# Editing a nanobody against lactaldehyde dehydrogenase

The starting design is a nanobody (VHH) modelled on a bacterial lactaldehyde dehydrogenase. Every structure and outcome here comes from computation, not measurement.

Target: MDSLLPGRVKAWIDVINPATEEVISRIPDGSADDARKAIDAAERAQADWEALPAIQRAGWLRKIAAGIRERASEISALIVAEGGKIQQLAEVEVAFTADYLDYMAEWARRYEGEIIQSDRPGENILLFKRALGVTTGILPWNFPFFLIARKLGPALLTGNTIVIKPSEFTPNNAIAFAKIVDEIGLPKGVFNLVLGRGETVGQELAGNPKVALVSMTGSVGGGGEDHGRRREEHYQSVPGAGR

Starting nanobody: QVQLQESGGGLVQAGGSLRLSCAASGGTFSLEYMAWFRQAPGKAREFAAGIFLYSNITDYEDSVKGRFTISRDNAKNTMYLQMNSLKPEDTAVYYCAAASLSGIYDPSDDKSYSYWGKGTQVTVSS

Structure prediction before any mutation:
């Protein structure tokens, strides 16, 4: 039985270097209420974010990519320290993450609707692609940094907002991502980070009725990943969303 | 070098409200967690509220929960403490503190924090 501190700061989660078994940092252990607040912030931001032209949303992805490149050495070191990946593979992951966001940004001019001529003179039929709303991403530890962009890139470009929960084993690279997002001034609520455990934060992100799409990528602890996603009924495949 | 400056303290009647501000400057990119501590006359400095700067994760000491609200404006690098329903026992010097998560092993322990403001006096009259 975990001992709860009486209404004070909850026990935090140790982040351990798997090669040395040393604690390298500690993160807050978020609650289901923290996840709900992040989802509410994402919901409040979504309409204004969707209303931006796709080219402007793409511009934000390019700014994130530039910020990642500026801090690539720092981020690579975090991935090595908390995830145990070798240095060269961490550097490749960081570079690929920035490249992926630039690639997604290029889709702004390819993201188009259709105009269909009506059988009636002077009438046209307009078809538009629309955002789903609020999305959530529940990340595994093995590609902790790239999978942020794989979920965020398509979501933000297409007018959705997102809440990300990194694995509690590899959270510091996601915090670095959030710092970059904050530094460039992305509108509040468009990207949201929540730290915590799968059974609290993760369950809320998967089950909250305000979430239009839950994206969960490969987890041994997930007990048959595809089945778990379907059982939570909020799963949808979105092009580039990581399904 | 990180610099923290508090403001907003003063004298207020019981039941009143104050809003404290803590402006951060210098190399603030490394900061991930900020907190308010308070020290009443003759007592040890104790944790009041904390906030993780990159999410809505906050925490409060029991005696202030529901009355105090910690928040941050990242664009201004400023943390706030909205204090409502103030009581005489809230009288203290309030300090702003900041740290990276690598330095925090117990966020309620003031030794976990690398940077401190000079403090601002809050006095609540009965």
């Amino acid at each position: 039985m975990d001992s709860l501190l009486p209404g004070r700061v909850k026990a935090w989660i140790d982040v351990i270097n798997p090669a040395t078994e040393e604690v390298i940092s500690r993160i807050p252990d978020g609650s289901a209420d923290d996840a709900r607040k992040a989802i509410d912030a994402a919901e409040r931001a979504q309409a204004d974010w969707e209303a931006l032209p796709a080219i402007q949303r793409a511009g934000w992805l390019r700014k994130i990519a530039a910020g990642i490149r500026e801090r690539a050495s720092e981020i690579s070191a975090l991935i090595v320290a908390e995830g145990g990946k070798i240095q060269q593979l961490a550097e490749v992951e960081v570079a690929f993450t920035a490249d992926y966001l630039d690639y997604m940004a290029e889709w702004a001019r390819r993201y188009e609707g259709e105009i269909i001529q009506s059988d009636r003179p002077g009438e046209n039929i307009l078809l538009f692609k629309r955002a789903l709303g609020v999305t959530t991403g529940i990340l595994p530890w093995n590609f902790p940094f790239f999978l942020i962009a794989r979920k965020l890139g398509p979501a933000l470009l297409t007018g959705n907002t997102i809440v990300i929960k990194p694995s509690e084993f590899t959270p510091n690279n996601a915090i670095a991502f959030a710092k970059i997002v904050d530094e460039i001034g992305l509108p509040k609520g468009v990207f949201n980070l929540v730290l915590g455990r799968g059974e609290t934060v993760g369950q809320e992100l998967a089950g909250n009725p305000k979430v239009a799409l839950v994206s969960m990528t490969g987890s041994v602890g997930g007990g048959g990943e595809d089945h778990g996603r379907r059982r939570e009924e909020h799963y949808q495949s979105v092009p580039g969303a990581g399904r | 070098q990180v610099q923290l400056q508090e403001s907003g303290g003063g004298l207020v009647q019981a039941g009143g409200s104050l809003r404290l501000s803590c402006a951060a400057s210098g190399g603030t990119f490394s900061l991930e967690y900020m907190a308010w501590f308070r020290q009443a006359p003759g007592k040890a400095r104790e944790f009041a509220a904390g906030i993780f700067l990159y999410s809505n994760i906050t925490d409060y000491e029991d005696s202030v929960k529901g009355r105090f609200t910690i928040s941050r404006d990242n664009a201004k690098n400023t943390m706030y403490l909205q204090m409502n329903s103030l009581k005489p026992e809230d009288t203290a010097v309030y300090y702003c503190a900041a740290a990276s998560l690598s330095g925090i092993y117990d966020p309620s322990d003031d030794k976990s924090y690398s940077y401190w403001g000079k403090g601002t006096q809050v006095t609540v009259s009965s």

Numbering runs sequentially along each chain, without an antibody scheme.

The binder's CDR1 residues F29 and E32 meet a target helix around K179, as does Y54 of CDR2. Binder F52 and I57 cover target P28, while Y33 and CDR3 gather around the strands carrying target W12 and R26. Each mutant is made from the baseline, the best design so far, and compared with it.

## 1. Y105R

Binder Y105, in CDR3, packs against target R26. The Y105R mutant is predicted to be better able to bind the target, and becomes the baseline.

The arginine only grazes R26 and shares its charge, so the contacts do not explain the gain.

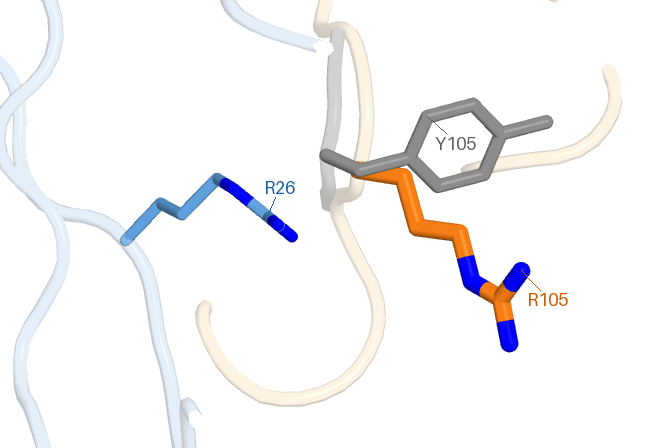
Y105R beside target R26, with the old side chain gray, the new one orange and target residues blue. Here and below, any dashes link polar atoms that lie close in one sampled model; the text goes by what most predictions agree on, which may be fewer bonds.

## 2. N56D and I57F

In CDR2, N56 rests on target K37, and I57 touches target P28, G30, D34 and L195. With N56D and I57F included, the binder is expected to outbind the baseline, so both carry forward.

D56 stays against K37, where a negative charge may help. F57 lies on P28 and reaches target W12, ring surfaces that plausibly suit an aromatic side chain. Neither edit can be credited separately.

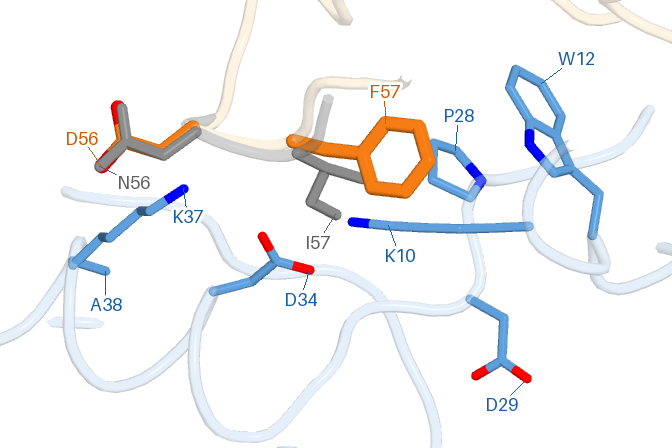
N56D and I57F among target W12, P28, D34 and K37.

## 3. F57L and L101P

Binder F57 packs on target W12 and P28. L101, in CDR3, touches target W12 and I27 and forms a backbone-to-backbone hydrogen bond with R26. Of the baseline and this double mutant, the baseline is by far the better predicted binder.

L57 touches P28 and D34 but misses W12, while P101 merely brushes target S25 and R26. Proline lacks an amide hydrogen and restricts the backbone, which may explain the lost bond. Either edit could be costly.

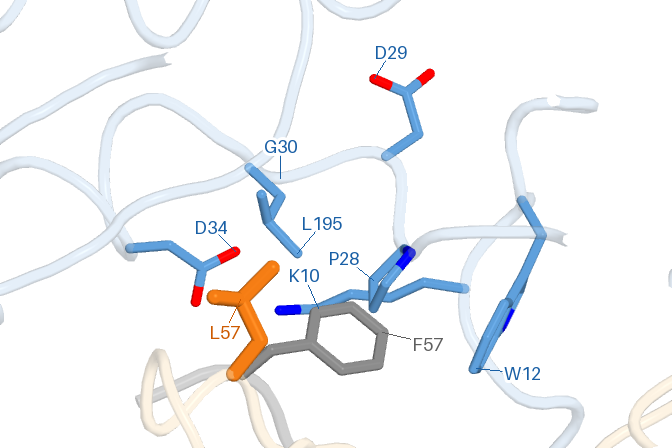
F57L near target W12, P28 and D34.

## 4. Y54R and S108E

Binder Y54 lies against helical target residues A178, K179 and D182, while S108, in CDR3, skims target V9. The Y54R/S108E mutant is predicted to be far less able to bind, and is dropped.

No reliable bound arrangement emerges, so there are no new contacts to interpret. Losing the tyrosine's packing may matter, but the edits cannot be separated.

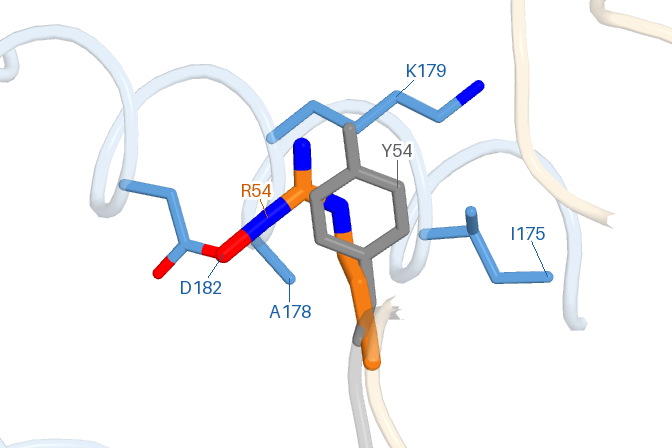
Y54R with target I175, A178, K179 and D182.

## 5. F57V

Binder F57 spans target W12 and P28. With F57V alone, the binder is expected to fall far short of the baseline, which stays.

Valine touches target P28, G30 and D34 but not W12. Binder L101 and I104 also lose their backbone hydrogen bonds to target R26. This suggests that the ring's reach to W12 helps seat CDR3 too.

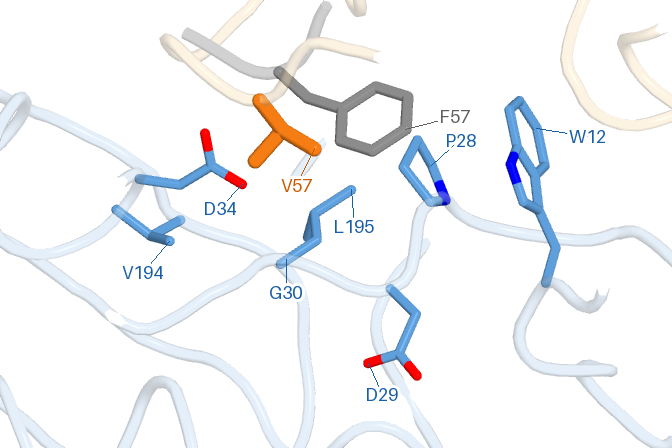
V57 in place of F57, near target W12, P28, G30 and D34.

## 6. F29W and G103R

Binder F29 packs on target R71 and K179, with a backbone hydrogen bond to K179. G103, in CDR3, has no lasting target contact. Between the baseline and the F29W/G103R mutant, the prediction favors the mutant, and both edits are kept.

W29 retains those contacts, adds target E74, I180 and E183, and hydrogen-bonds to E74. Tryptophan's larger ring and NH donor seem suited to this helical patch. R103 makes no steady contact, so W29 is the likelier contributor, though neither is tested alone.

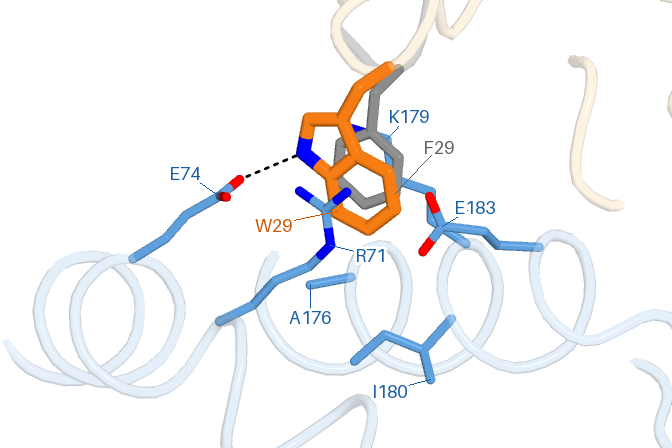
F29W among target R71, E74, K179, I180 and E183.

## 7. F57D and I104S

Binder F57 now touches target K10, W12 and P28. I104, in CDR3, packs on W12, and its backbone hydrogen-bonds to target R26. The F57D/I104S mutant is computed to bind far less well, leaving the baseline unchanged.

S104 keeps both interactions. Binder D57 and D59 form salt bridges with K10, but D57 leaves W12 and approaches the like-charged target D34. Binder W29 and E32 also lose target I180 and I175, respectively. The salt bridges apparently cannot repay the lost hydrophobic packing.

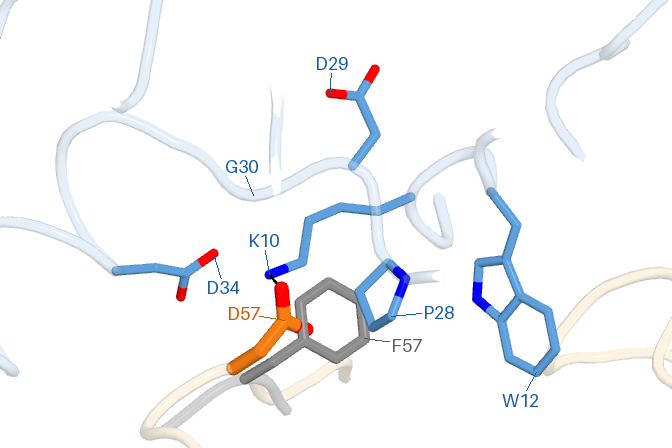
F57D with target K10, W12, P28 and D34.

## 8. T58D

Binder T58, in CDR2, makes a backbone hydrogen bond to target K10. With T58D, predicted binding tracks the baseline closely, and the edit is not adopted.

D58 gives up that bond for a salt bridge with target K37, seemingly an even trade.

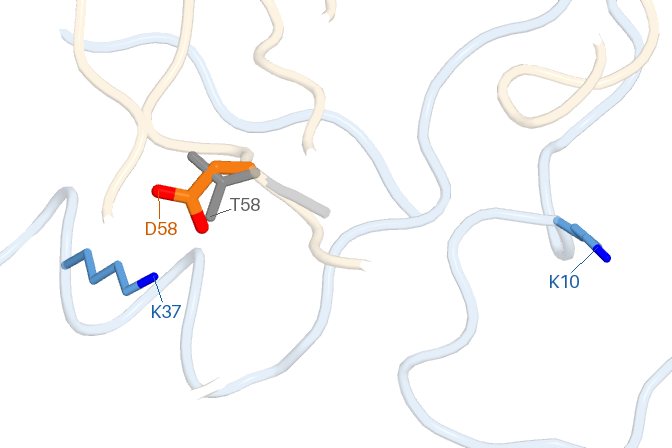
T58D with target K10 and K37.

## 9. R105E

Binder R105 rests against target R26, positive beside positive. Neither the baseline nor the R105E mutant is the clearly better predicted binder, so arginine stays.

Glutamate still packs on R26, without a salt bridge. Charge seems unimportant here, so the earlier gain may owe more to removing tyrosine than to adding arginine.

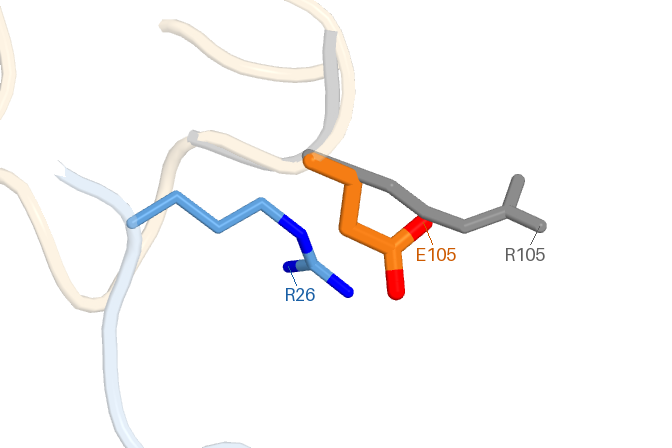
R105E next to target R26.

## 10. F57L and P107L

Binder F57 contacts target K10, W12 and P28, and P107, in CDR3, also rests on W12. The F57L/P107L mutant is predicted to bind far more weakly and is set aside.

L107 still touches W12, but L57 again settles on P28 and target D34. Binder Y33 loses W12, and E32 loses target I175. The result fits a need for the ring at 57, although replacing the rigid proline may contribute.

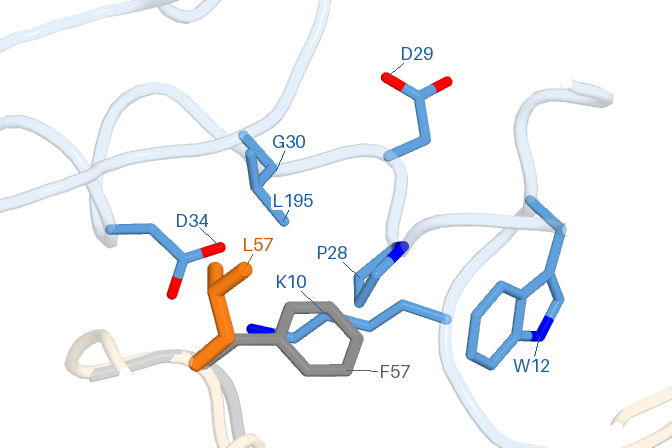
F57L alongside target K10, W12, P28 and D34.

## 11. Y33F

Binder Y33, in CDR1, packs on target W12. With Y33F, the binder is expected to keep pace with the baseline, which retains its tyrosine.

Phenylalanine also packs on W12, suggesting that the hydroxyl adds little.

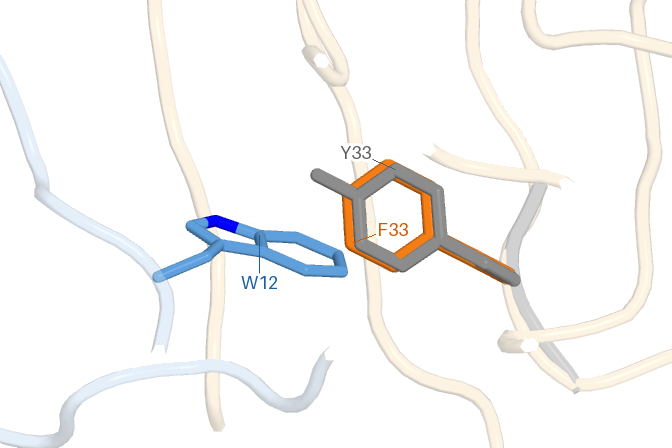
Y33F against target W12.

## 12. I104Q

Binder I104 leans on target W12 and bonds through its backbone to target R26. Compared with the I104Q mutant, the baseline is much the stronger predicted binder, and remains.

Glutamine still touches W12, but the hydrogen bond disappears, as does binder E32's contact with target I175. A flexible polar side chain probably holds the loop in place less well than branched, hydrophobic isoleucine.

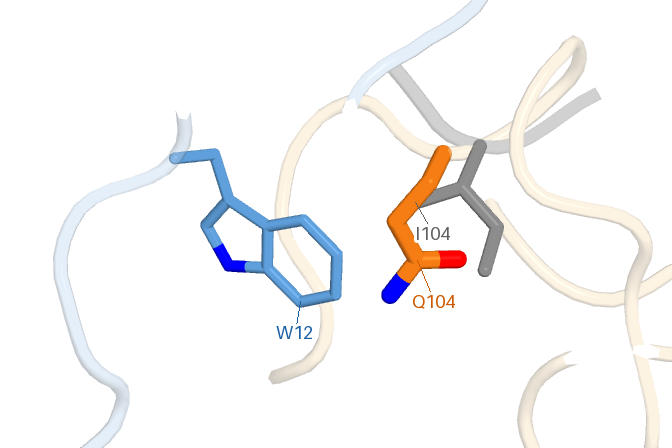
I104Q beside target W12.

## 13. E32Y and F52M

Binder E32 packs on target I175 and K179 and forms a salt bridge with K179. F52 covers target P28, I175 and L195. The E32Y/F52M mutant is computed to be far less able to bind, so neither edit is kept.

Y32 retains only I175, and M52 misses L195. Binder S55 picks up target L193 and L195, and D56 gains A38, but W29 loses I180 and L101 loses I27. The missing salt bridge, the missing ring at 52, or both could be responsible.

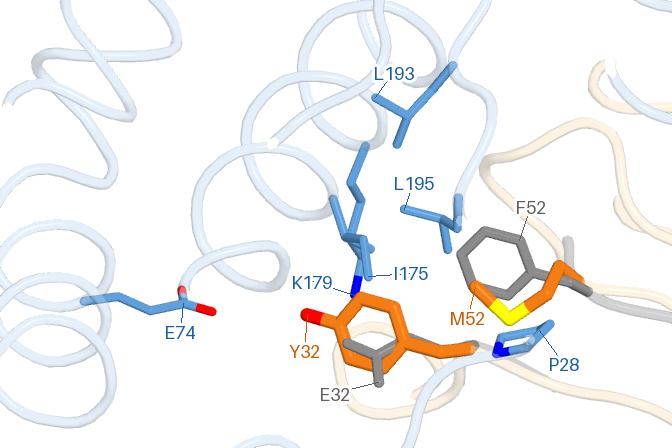
E32Y and F52M near target P28, I175, K179 and L195.

## 14. I104W

Binder I104 combines packing on target W12 with its backbone bond to target R26. With I104W, the binder is expected to underperform the baseline, and isoleucine stays.

Tryptophan contacts W12, and binder D59 gains target R8, but the R26 bond and binder E32's contact with target I175 are lost. The penalty is smaller than glutamine's, suggesting that hydrophobicity helps but shape also matters.

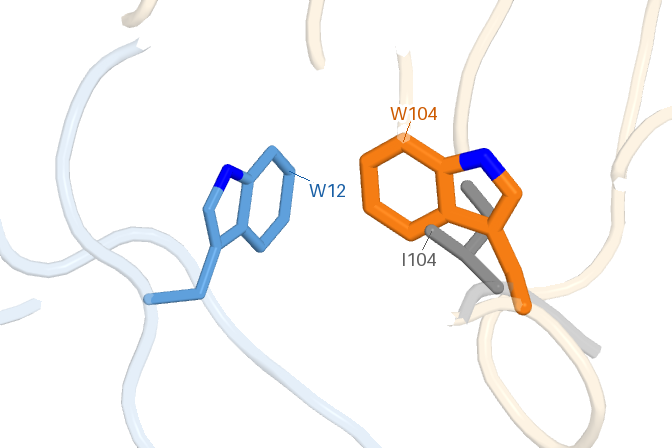
I104W next to target W12.

## What this target wants

The best design is mutant 6, carrying F29W, N56D, I57F, G103R and Y105R. Its interface is modelled with confidence, and it is predicted to bind far better than the start.

Final nanobody: QVQLQESGGGLVQAGGSLRLSCAASGGTWSLEYMAWFRQAPGKAREFAAGIFLYSDFTDYEDSVKGRFTISRDNAKNTMYLQMNSLKPEDTAVYYCAAASLSRIRDPSDDKSYSYWGKGTQVTVSS

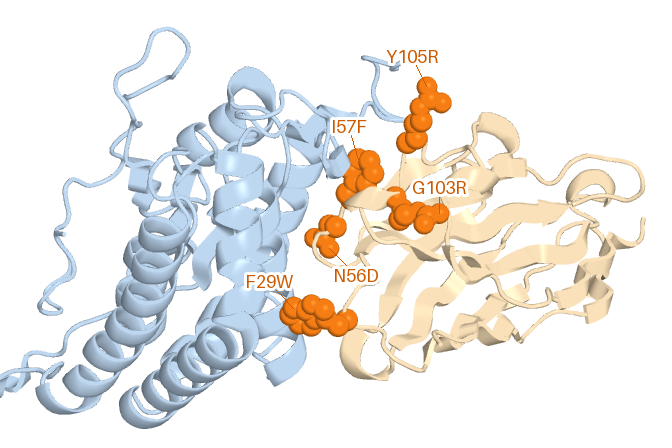
The final complex, with the target pale blue, the binder pale orange and side chains that differ from the start as orange spheres.

The predictions favor hydrophobic packing around target W12 and P28. The clearest preferences are binder F57, which spans both, and I104, whose backbone bonds to target R26. Either tyrosine or phenylalanine serves at binder position 33.

Evidence from paired edits also supports W29 against the target's helices, E32 opposite target K179, aromatics at 52 and 54, and L101 with its backbone bond to R26. Binder positions 58 and 105 tolerate acidic replacements without predicted benefit.

The predictions argue against smaller or acidic residues at 57, against glutamine or tryptophan at 104, and against giving up packing on W12 to gain a salt bridge.